# Replacing residues on a nanobody against a DUF4926 protein

The surface this nanobody covers is a patch of strands and flanking loops on a DUF4926 domain-containing protein from Xanthomonadaceae, where hydrophobic side chains lie among charged ones. All structures and effects on binding here are a model's predictions, not measurements.

Target: MSAIRELDVVRVISLEGMRCGLEERYARAPRIGDIAAVVMLLRAPKHADGYLCECVAEDGATCWLATFPRGSIEAVVATP

Starting binder: QVQLVESGGGLVQAGDSLRVSCAGSGFTDSIFLMGWFRQAPGKEREFVASILITGTIDYADSVRGRFTISRDNAESMMYLQMNSLKPEDTAVYYCAAWTVAVDDSGWYPRIDYWGQGTQVTVSS

A model of the two together, with the target as the first chain:
């Protein structure tokens, strides 16, 4: 089991515990299967870790920004 | 505490350029996105542009190609260069900062900080 770090690429495997901001200016919500980059690791006393993730469309625009718990994302394993 | 202060607004003619600035202070830990909103009289506040800490930039369609957002992290400054101004761009321009917060349901992003606004008026 590998730790997820800032700038890691992850896949969304669950929407449980996912949250978006109230200003919904992005084109769509996260979907299972999306590929995203971890923008920020989120830690605080007495709270589980969180992961702020960005999904970018093919044209370079942001699809969404959202926070996920560890169990809702998995690291994308790079092949050598 | 984070404070955001806009400056550089004014009265200009249609077709002119103007640069507004946002000075930040007291930045701590969790700001991941900064941006500009605007509000014309009698209208709702609308998104103009944003820049992510990773460098990704987004624009509202109404300003794309005319406005350029930039940031100087060393000086805690954000800029909005506004070219080819139209009377429809007349508004109070606000800078904003998004942070992450946490509650009993977990982490979530939100806008936590707003500046007081700077007036931009474009006459025909």
């Amino acid at each position: 089991m590998s730790a997820i770090r800032e700038l890691d690429v992850v896949r969304v495997i669950s929407l449980e515990g996912m949250r978006c901001g109230l200003e919904e200016r992005y084109a769509r919500a996260p979907r299972i299967g999306d590929i995203a980059a971890v923008v920020m690791l989120l830690r605080a006393p007495k709270h589980a870790d969180g992961y702020l993730c960005e999904c970018v469309a093919e044209d370079g625009a942001t699809c969404w920004l959202a926070t996920f718990p560890r169990g809702s994302i998995e690291a994308v394993v790079a092949t050598p | 505490q984070v404070q955001l202060v806009e400056s550089g607004g004014g009265l200009v003619q249609a077709g002119d350029s103007l640069r507004v600035s946002c000075a930040g202070s007291g930045f701590t830990d969790s700001i991941f996105l900064m941006g500009w909103f605007r509000q014309a009289p009698g209208k709702e506040r609308e998104f103009v542009a944003s820049i992510l800490i990773t460098g990704t930039i987004d624009y509202a369609d109404s300003v794309r190609g005319r406005f350029t957002i930039s940031r100087d992290n060393a000086e805690s400054m954000m800029y909005l260069q506004m070219n080819s101004l139209k009377p429809e761009d007349t508004a109070v321009y606000y800078c904003a900062a998004w942070t992450v917060a946490v509650d009993d349901s977990g982490w979530y992003p939100r806008i936590d900080y707003w500046g007081q606004g700077t007036q931009v008026t474009v006459s025909s």

Numbering is sequential along each chain and follows no antibody scheme. Each step makes its replacements in the binder that is the running best.

## Step 1: serine 30 to threonine, leucine 52 to alanine, glycine 106 to histidine, tyrosine 108 to histidine

Ser30 grazes target Met40, and CDR2's Leu52 rests against target Glu54 and Leu65. In CDR3, Tyr108 and the Gly106 backbone engage target Arg19. The binder bearing these replacements is predicted to underperform the running best.

His106 hydrogen-bonds to Arg19, but binder Asp103 loses its salt bridge there, and little Ala52 no longer reaches Leu65. Either loss could be responsible.

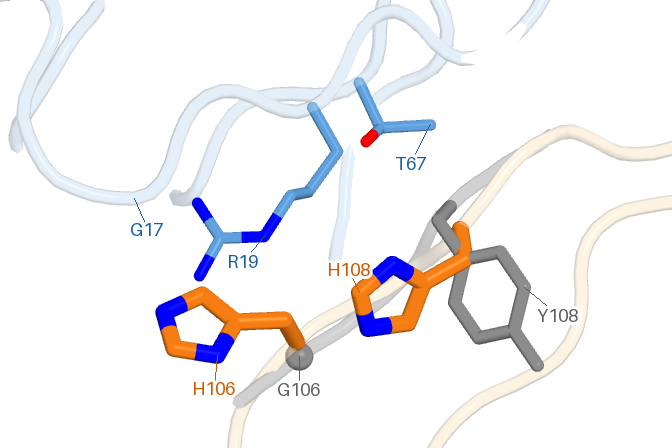
Glycine 106 to histidine and tyrosine 108 to histidine near target Gly17, Arg19 and Thr67, with old side chains gray, new ones orange and the target blue. The close-ups each come from a single predicted structure, whose polar contacts are dashed; some don't hold up in repeat predictions, and the text doesn't count them.

## Step 2: tryptophan 98 to phenylalanine, proline 109 to arginine

In CDR3, Trp98 brushes target Arg25 and Pro109 lies against target Cys20. This variant's predicted grip is far looser than before.

Neither new residue holds a steady contact, and binder Asp103 and Gly106 release target Arg19. The rigid proline may have been shaping the loop.

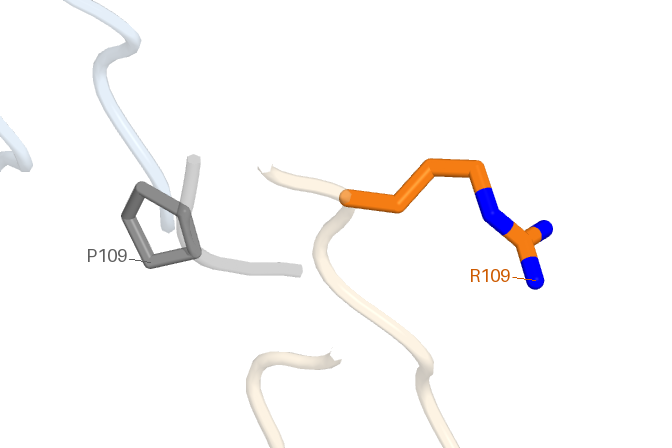
Proline 109 to arginine, with the old binder laid onto the new pose and no target residue close enough to draw.

## Step 3: leucine 33 to methionine, aspartate 58 to asparagine

CDR1's Leu33 skims target Arg25, Tyr26 and Leu65; CDR2's Asp58 skims target Arg25, Tyr26, Ala61 and Thr62. The pair is predicted to improve binding and becomes the running best.

Met33 remains peripheral, while Asn58 hydrogen-bonds to Thr62's backbone and side chain, and binder Phe32 gains Leu65. An amide can donate hydrogen bonds that aspartate cannot, a plausible explanation, though neither replacement is tested alone.

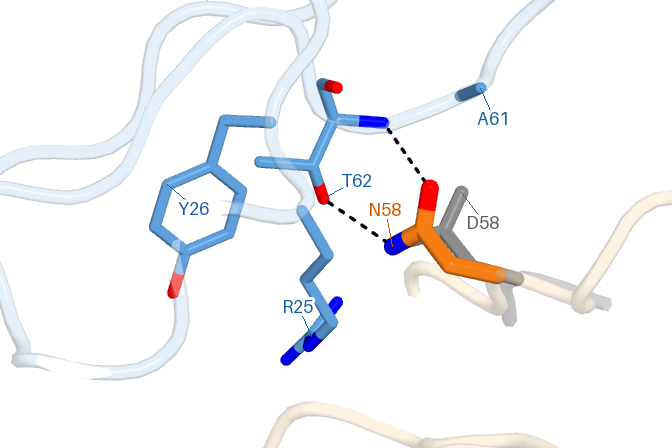
Aspartate 58 to asparagine beside target Arg25, Tyr26, Ala61 and Thr62.

## Step 4: phenylalanine 32 to serine, isoleucine 111 to valine

CDR1's Phe32 covers target Leu52 and Leu65, and CDR3's Ile111 meets target Glu23. The modeled complex suggests that these replacements greatly loosen binding.

Ser32 touches target Met40 instead, and Val111 only grazes target Leu22. Uncovering the two leucines probably costs hydrophobic packing.

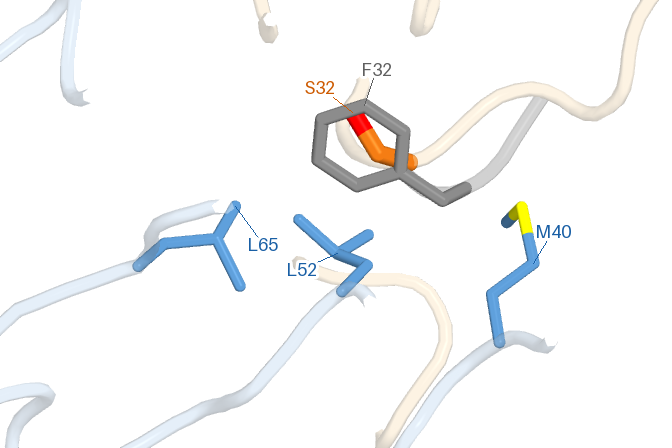
Phenylalanine 32 to serine near target Met40, Leu52 and Leu65.

## Step 5: phenylalanine 32 to methionine

Phe32, over target Leu52 and Leu65, now changes alone. Predicted affinity falls.

Met32 reaches both leucines, but binder Ile53 leaves target Val39. A flat, rigid ring may fit here better than a flexible chain.

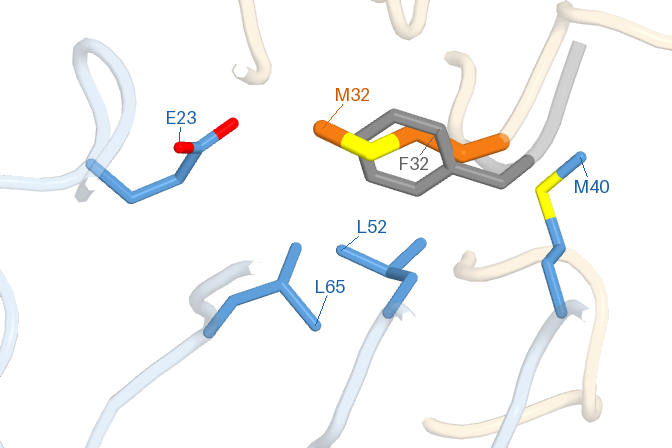
Phenylalanine 32 to methionine among target Glu23, Met40, Leu52 and Leu65.

## Step 6: phenylalanine 32 to valine, tryptophan 98 to glutamate, serine 105 to aspartate, isoleucine 111 to leucine

Phe32 covers the target leucines and Ile111 meets target Glu23. Trp98 brushes target Glu23 and Arg25, and Ser105 brushes target Arg19. The resulting binder is predicted to perform like the running best, which stays.

Glu98 forms a salt bridge with Arg25 and Leu111 reaches target Leu22, while Val32 trades target Leu65 for Met40. Gains and losses may cancel.

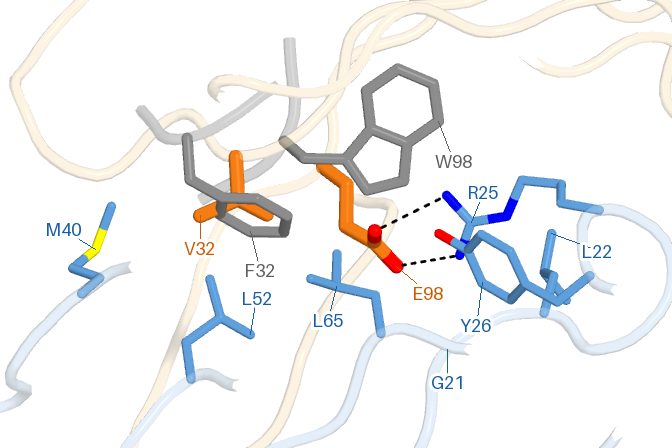
Phenylalanine 32 to valine and tryptophan 98 to glutamate, with target Leu22, Arg25, Met40, Leu52 and Leu65.

## Step 7: tryptophan 98 to glutamate

Trp98, in faint contact with target Glu23 and Arg25, is the only residue replaced. The variant's predicted grip is tighter than before, making it the running best.

Glu98 pairs with Arg25, and binder Val100 gains target Leu52. A complementary charge seems more useful than a loosely engaged ring, and the other replacements in step 6 apparently masked this benefit.

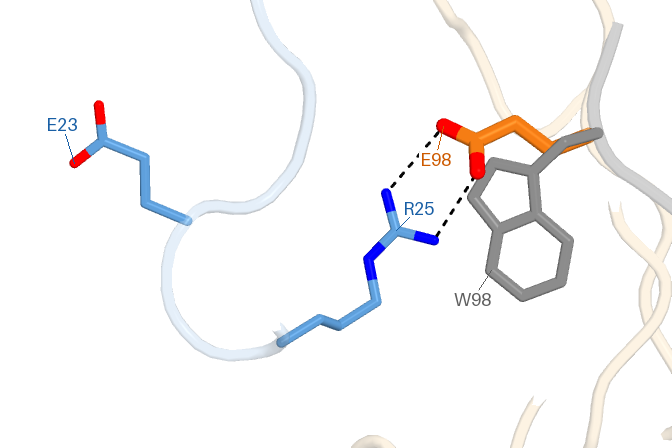
Tryptophan 98 to glutamate beside target Glu23 and Arg25.

## Step 8: aspartate 29 to glutamate, leucine 52 to tryptophan, tryptophan 107 to threonine, isoleucine 111 to tryptophan

Asp29 and Ile111 graze target Met40 and Arg25 respectively, and binder Leu52 contacts target Glu54 and Leu65. CDR3's Trp107 nestles among target Leu42, Arg43, Ala44, Gly50 and Thr67, hydrogen-bonding to Thr67 and the Ala48 backbone. These replacements sharply reduce predicted binding.

The model finds no reliable placement for the binder. Losing Trp107's many contacts is a likely cause, though not an isolated one.

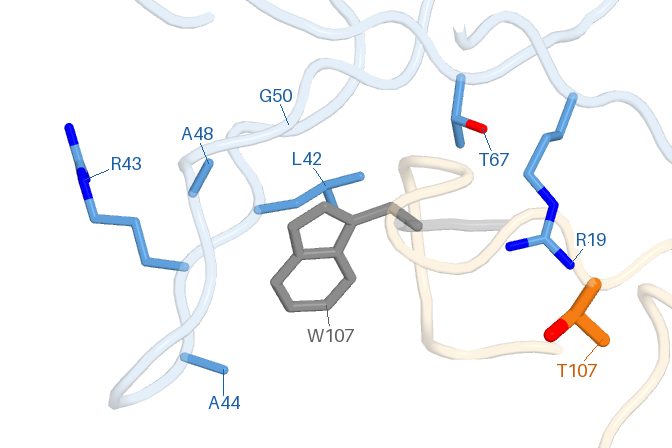
Tryptophan 107 to threonine, laid onto the earlier pose among target Leu42, Arg43, Ala44, Ala48, Gly50 and Thr67.

## Step 9: isoleucine 111 to leucine

Ile111 makes only glancing contact with target Arg25. The modeled complex suggests that leucine leaves binding about the same, and isoleucine stays.

Leu111 settles against target Leu22, so an added contact need not bring a gain.

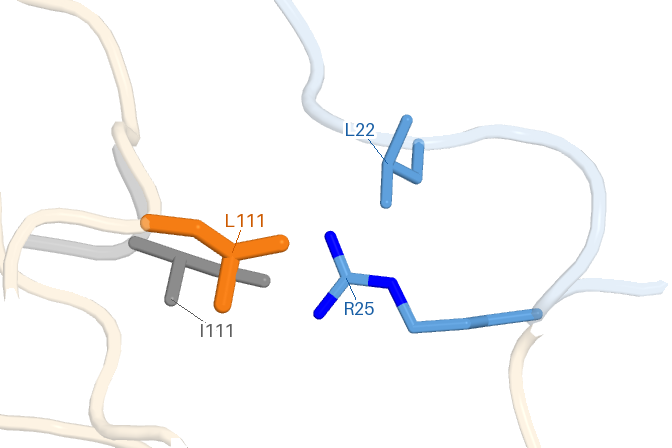
Isoleucine 111 to leucine near target Leu22 and Arg25.

## Step 10: isoleucine 111 to glutamine

The same Ile111, at the edge of target Arg25, becomes polar. Expected affinity is reduced.

Gln111 hardly reaches the target, while binder Leu52 loses target Leu65 and Pro109 loses target Cys20. A hydrophobic residue here may support the loop.

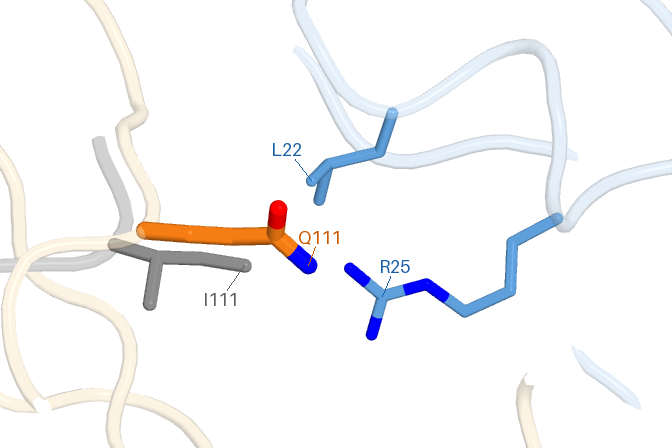
Isoleucine 111 to glutamine near target Leu22 and Arg25.

## Step 11: tryptophan 107 to asparagine, tyrosine 108 to glutamine

Trp107 fills its niche by target Leu42, and Tyr108 leans on target Arg19. The binder bearing both amides is predicted to fall far short of the running best.

No dependable pose emerges. Small polar groups probably cannot replace the broad surfaces of two rings.

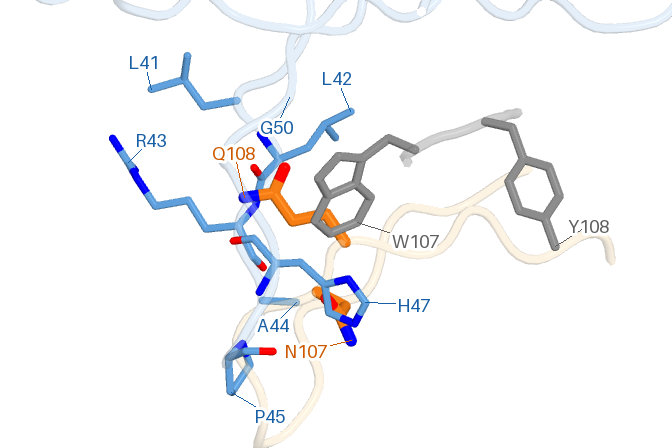
Tryptophan 107 to asparagine and tyrosine 108 to glutamine, laid onto the earlier pose near target Leu42, Arg43, Ala44 and His47.

## Step 12: aspartate 103 to proline

CDR3's Asp103 forms a salt bridge with target Arg19. The variant's computed grip is much looser than before.

Pro103 contacts target His47 instead, the pose shifts, and CDR2 loses packing on target Val39 and Glu54. Both the missing charge and proline's constrained backbone could contribute.

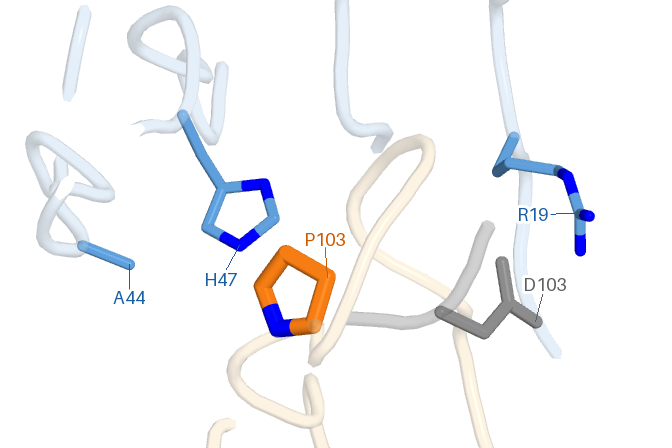
Aspartate 103 to proline with target Arg19, Ala44 and His47.

## Step 13: leucine 52 to asparagine, tryptophan 107 to methionine

Binder Leu52 lies against target Glu54 and Leu65, and Trp107 against the stretch from target Leu42 to Ala44. The predicted effect is a large reduction in binding.

The binder moves: Asn52 hydrogen-bonds to target Glu23, and Met107 merely brushes target Arg19. Hydrophobicity alone may not suffice at 107, although Asn52 could also drive the shift.

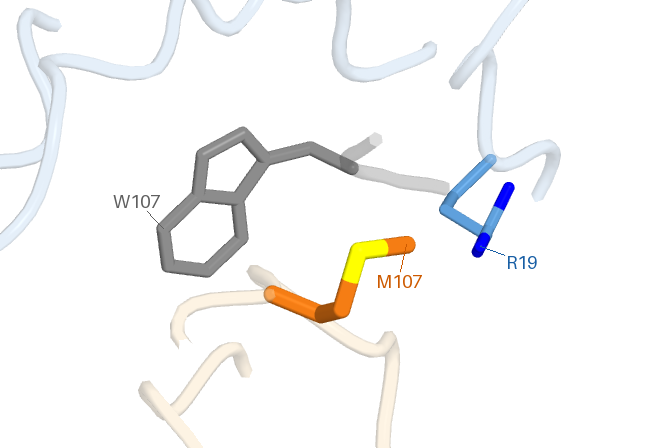
Tryptophan 107 to methionine near target Arg19, with the old binder laid onto the new pose.

## Step 14: serine 30 to asparagine, aspartate 103 to isoleucine, serine 105 to leucine, tryptophan 107 to asparagine

Ser30 and Ser105 skim target Met40 and Arg19 respectively, Asp103 pairs with Arg19, and Trp107 occupies its niche. Modeling suggests that this set loosens binding severely.

The binder cannot be placed with confidence, plausibly because a salt bridge and the large ring disappear together.

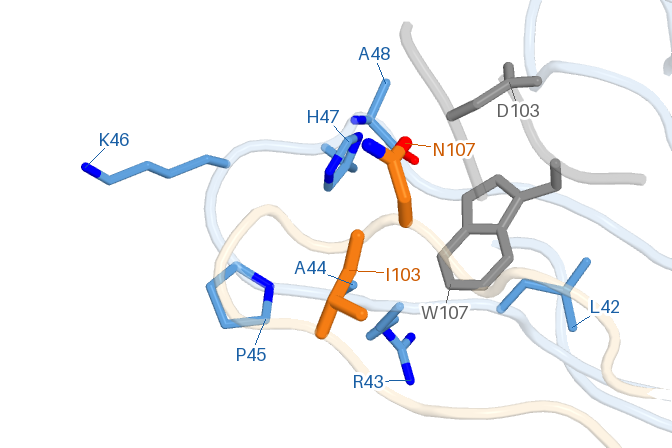
Tryptophan 107 to asparagine and aspartate 103 to isoleucine, laid onto the earlier pose along target Leu42 to Ala48.

## Step 15: leucine 52 to tyrosine, asparagine 58 to threonine, valine 100 to methionine, tryptophan 107 to aspartate

Binder Leu52 contacts target Glu54 and Leu65, Asn58 bonds to target Thr62, Val100 touches target Leu42 and Leu52, and Trp107 sits in its niche. Predicted affinity drops steeply.

Again the pose is unresolved. Aspartate seems ill suited to the ring's partly nonpolar site, but any of the four could contribute.

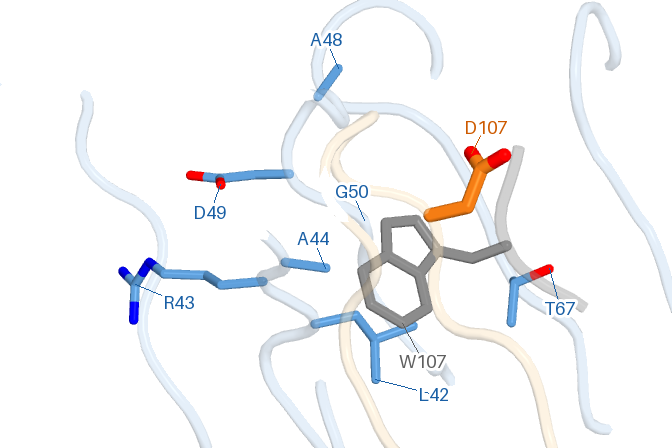
Tryptophan 107 to aspartate, laid onto the earlier pose near target Leu42, Ala44, Asp49 and Thr67.

## Step 16: asparagine 58 to arginine

Asn58 hydrogen-bonds to the backbone and side chain of target Thr62. The binder bearing arginine is predicted to underperform the running best by a wide margin.

Arg58 lies against target Tyr26 and Thr62 without those bonds, and binder Thr54 and Thr56 lose theirs to target Glu54. The long side chain probably disturbs how CDR2 sits.

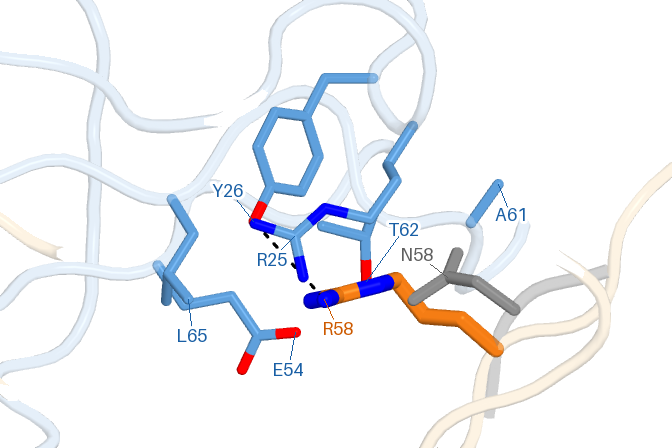
Asparagine 58 to arginine among target Tyr26, Glu54, Thr62 and Leu65.

## Step 17: isoleucine 31 to threonine, isoleucine 57 to leucine, valine 100 to proline, arginine 110 to lysine

Ile31 grazes target Met40, Val100 touches target Leu42 and Leu52, and Ile57 and Arg110 make no steady contact. The variant's predicted grip is tighter than before, and it becomes the running best.

Pro100 lies against Met40 and Leu42, and binder Thr56 gains target Ala61 and Thr62. The other three new residues touch little or nothing. Proline may stiffen CDR3 favorably, but the credit belongs to the group.

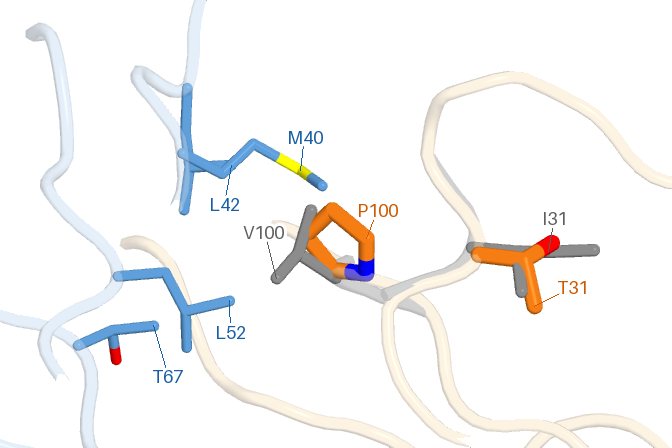
Valine 100 to proline and isoleucine 31 to threonine near target Met40, Leu42, Leu52 and Thr67.

## Step 18: serine 30 to histidine

CDR1's Ser30 just reaches target Met40. Histidine does essentially nothing to predicted binding, so serine stays.

His30 is equally marginal, consistent with a position at the interface's rim.

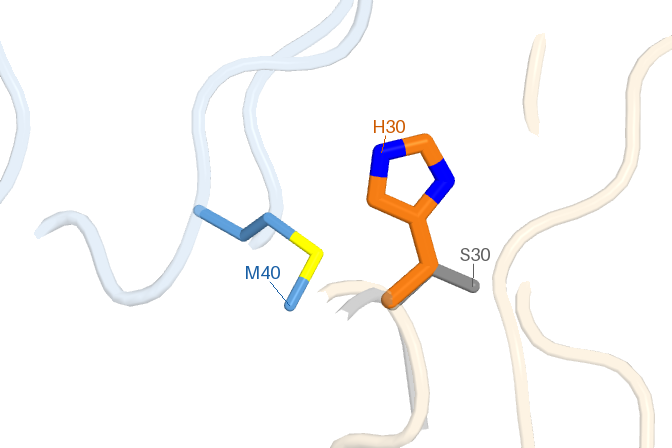
Serine 30 to histidine beside target Met40.

## What this target wants from a binder

The overall best is the step 17 design, carrying Thr31, Met33, Leu57, Asn58, Glu98, Pro100 and Lys110. It is predicted to bind far better than the start, with a confidently modeled interface.

Final binder: QVQLVESGGGLVQAGDSLRVSCAGSGFTDSTFMMGWFRQAPGKEREFVASILITGTLNYADSVRGRFTISRDNAESMMYLQMNSLKPEDTAVYYCAAETPAVDDSGWYPKIDYWGQGTQVTVSS

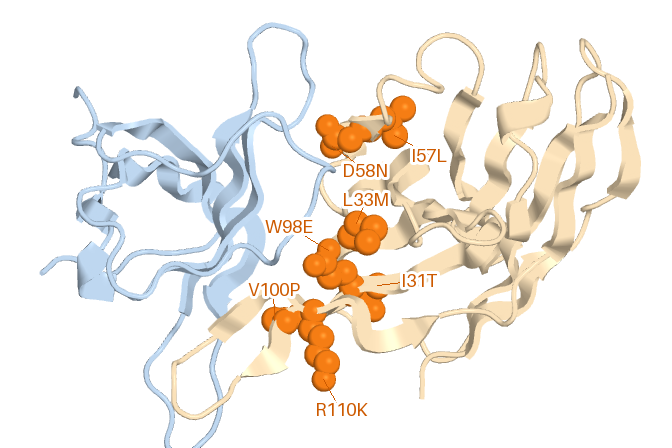
The final complex, with the target pale blue, the binder pale orange and side chains that differ from the start as orange spheres.

The predictions favor acidic binder residues facing the target's arginines: Glu98 for Arg25 and Asp103 for Arg19. They favor keeping Trp107 in the niche by target Leu42; every variant lacking it fares far worse, though each carries other replacements too.

Over the target's Met40, Leu42, Leu52 and Leu65, the favored side chains are hydrophobic: binder Phe32, Leu52 and Pro100. Polar CDR2 residues complete the interface, with Asn58 bonding to target Thr62, and Thr54 and Thr56 to target Glu54. Binder position 111 accepts isoleucine or leucine, and position 30 serine or histidine.

The predictions argue against giving up the ring at binder position 32 or 107, and against arginine at 58, proline at 103 and glutamine at 111.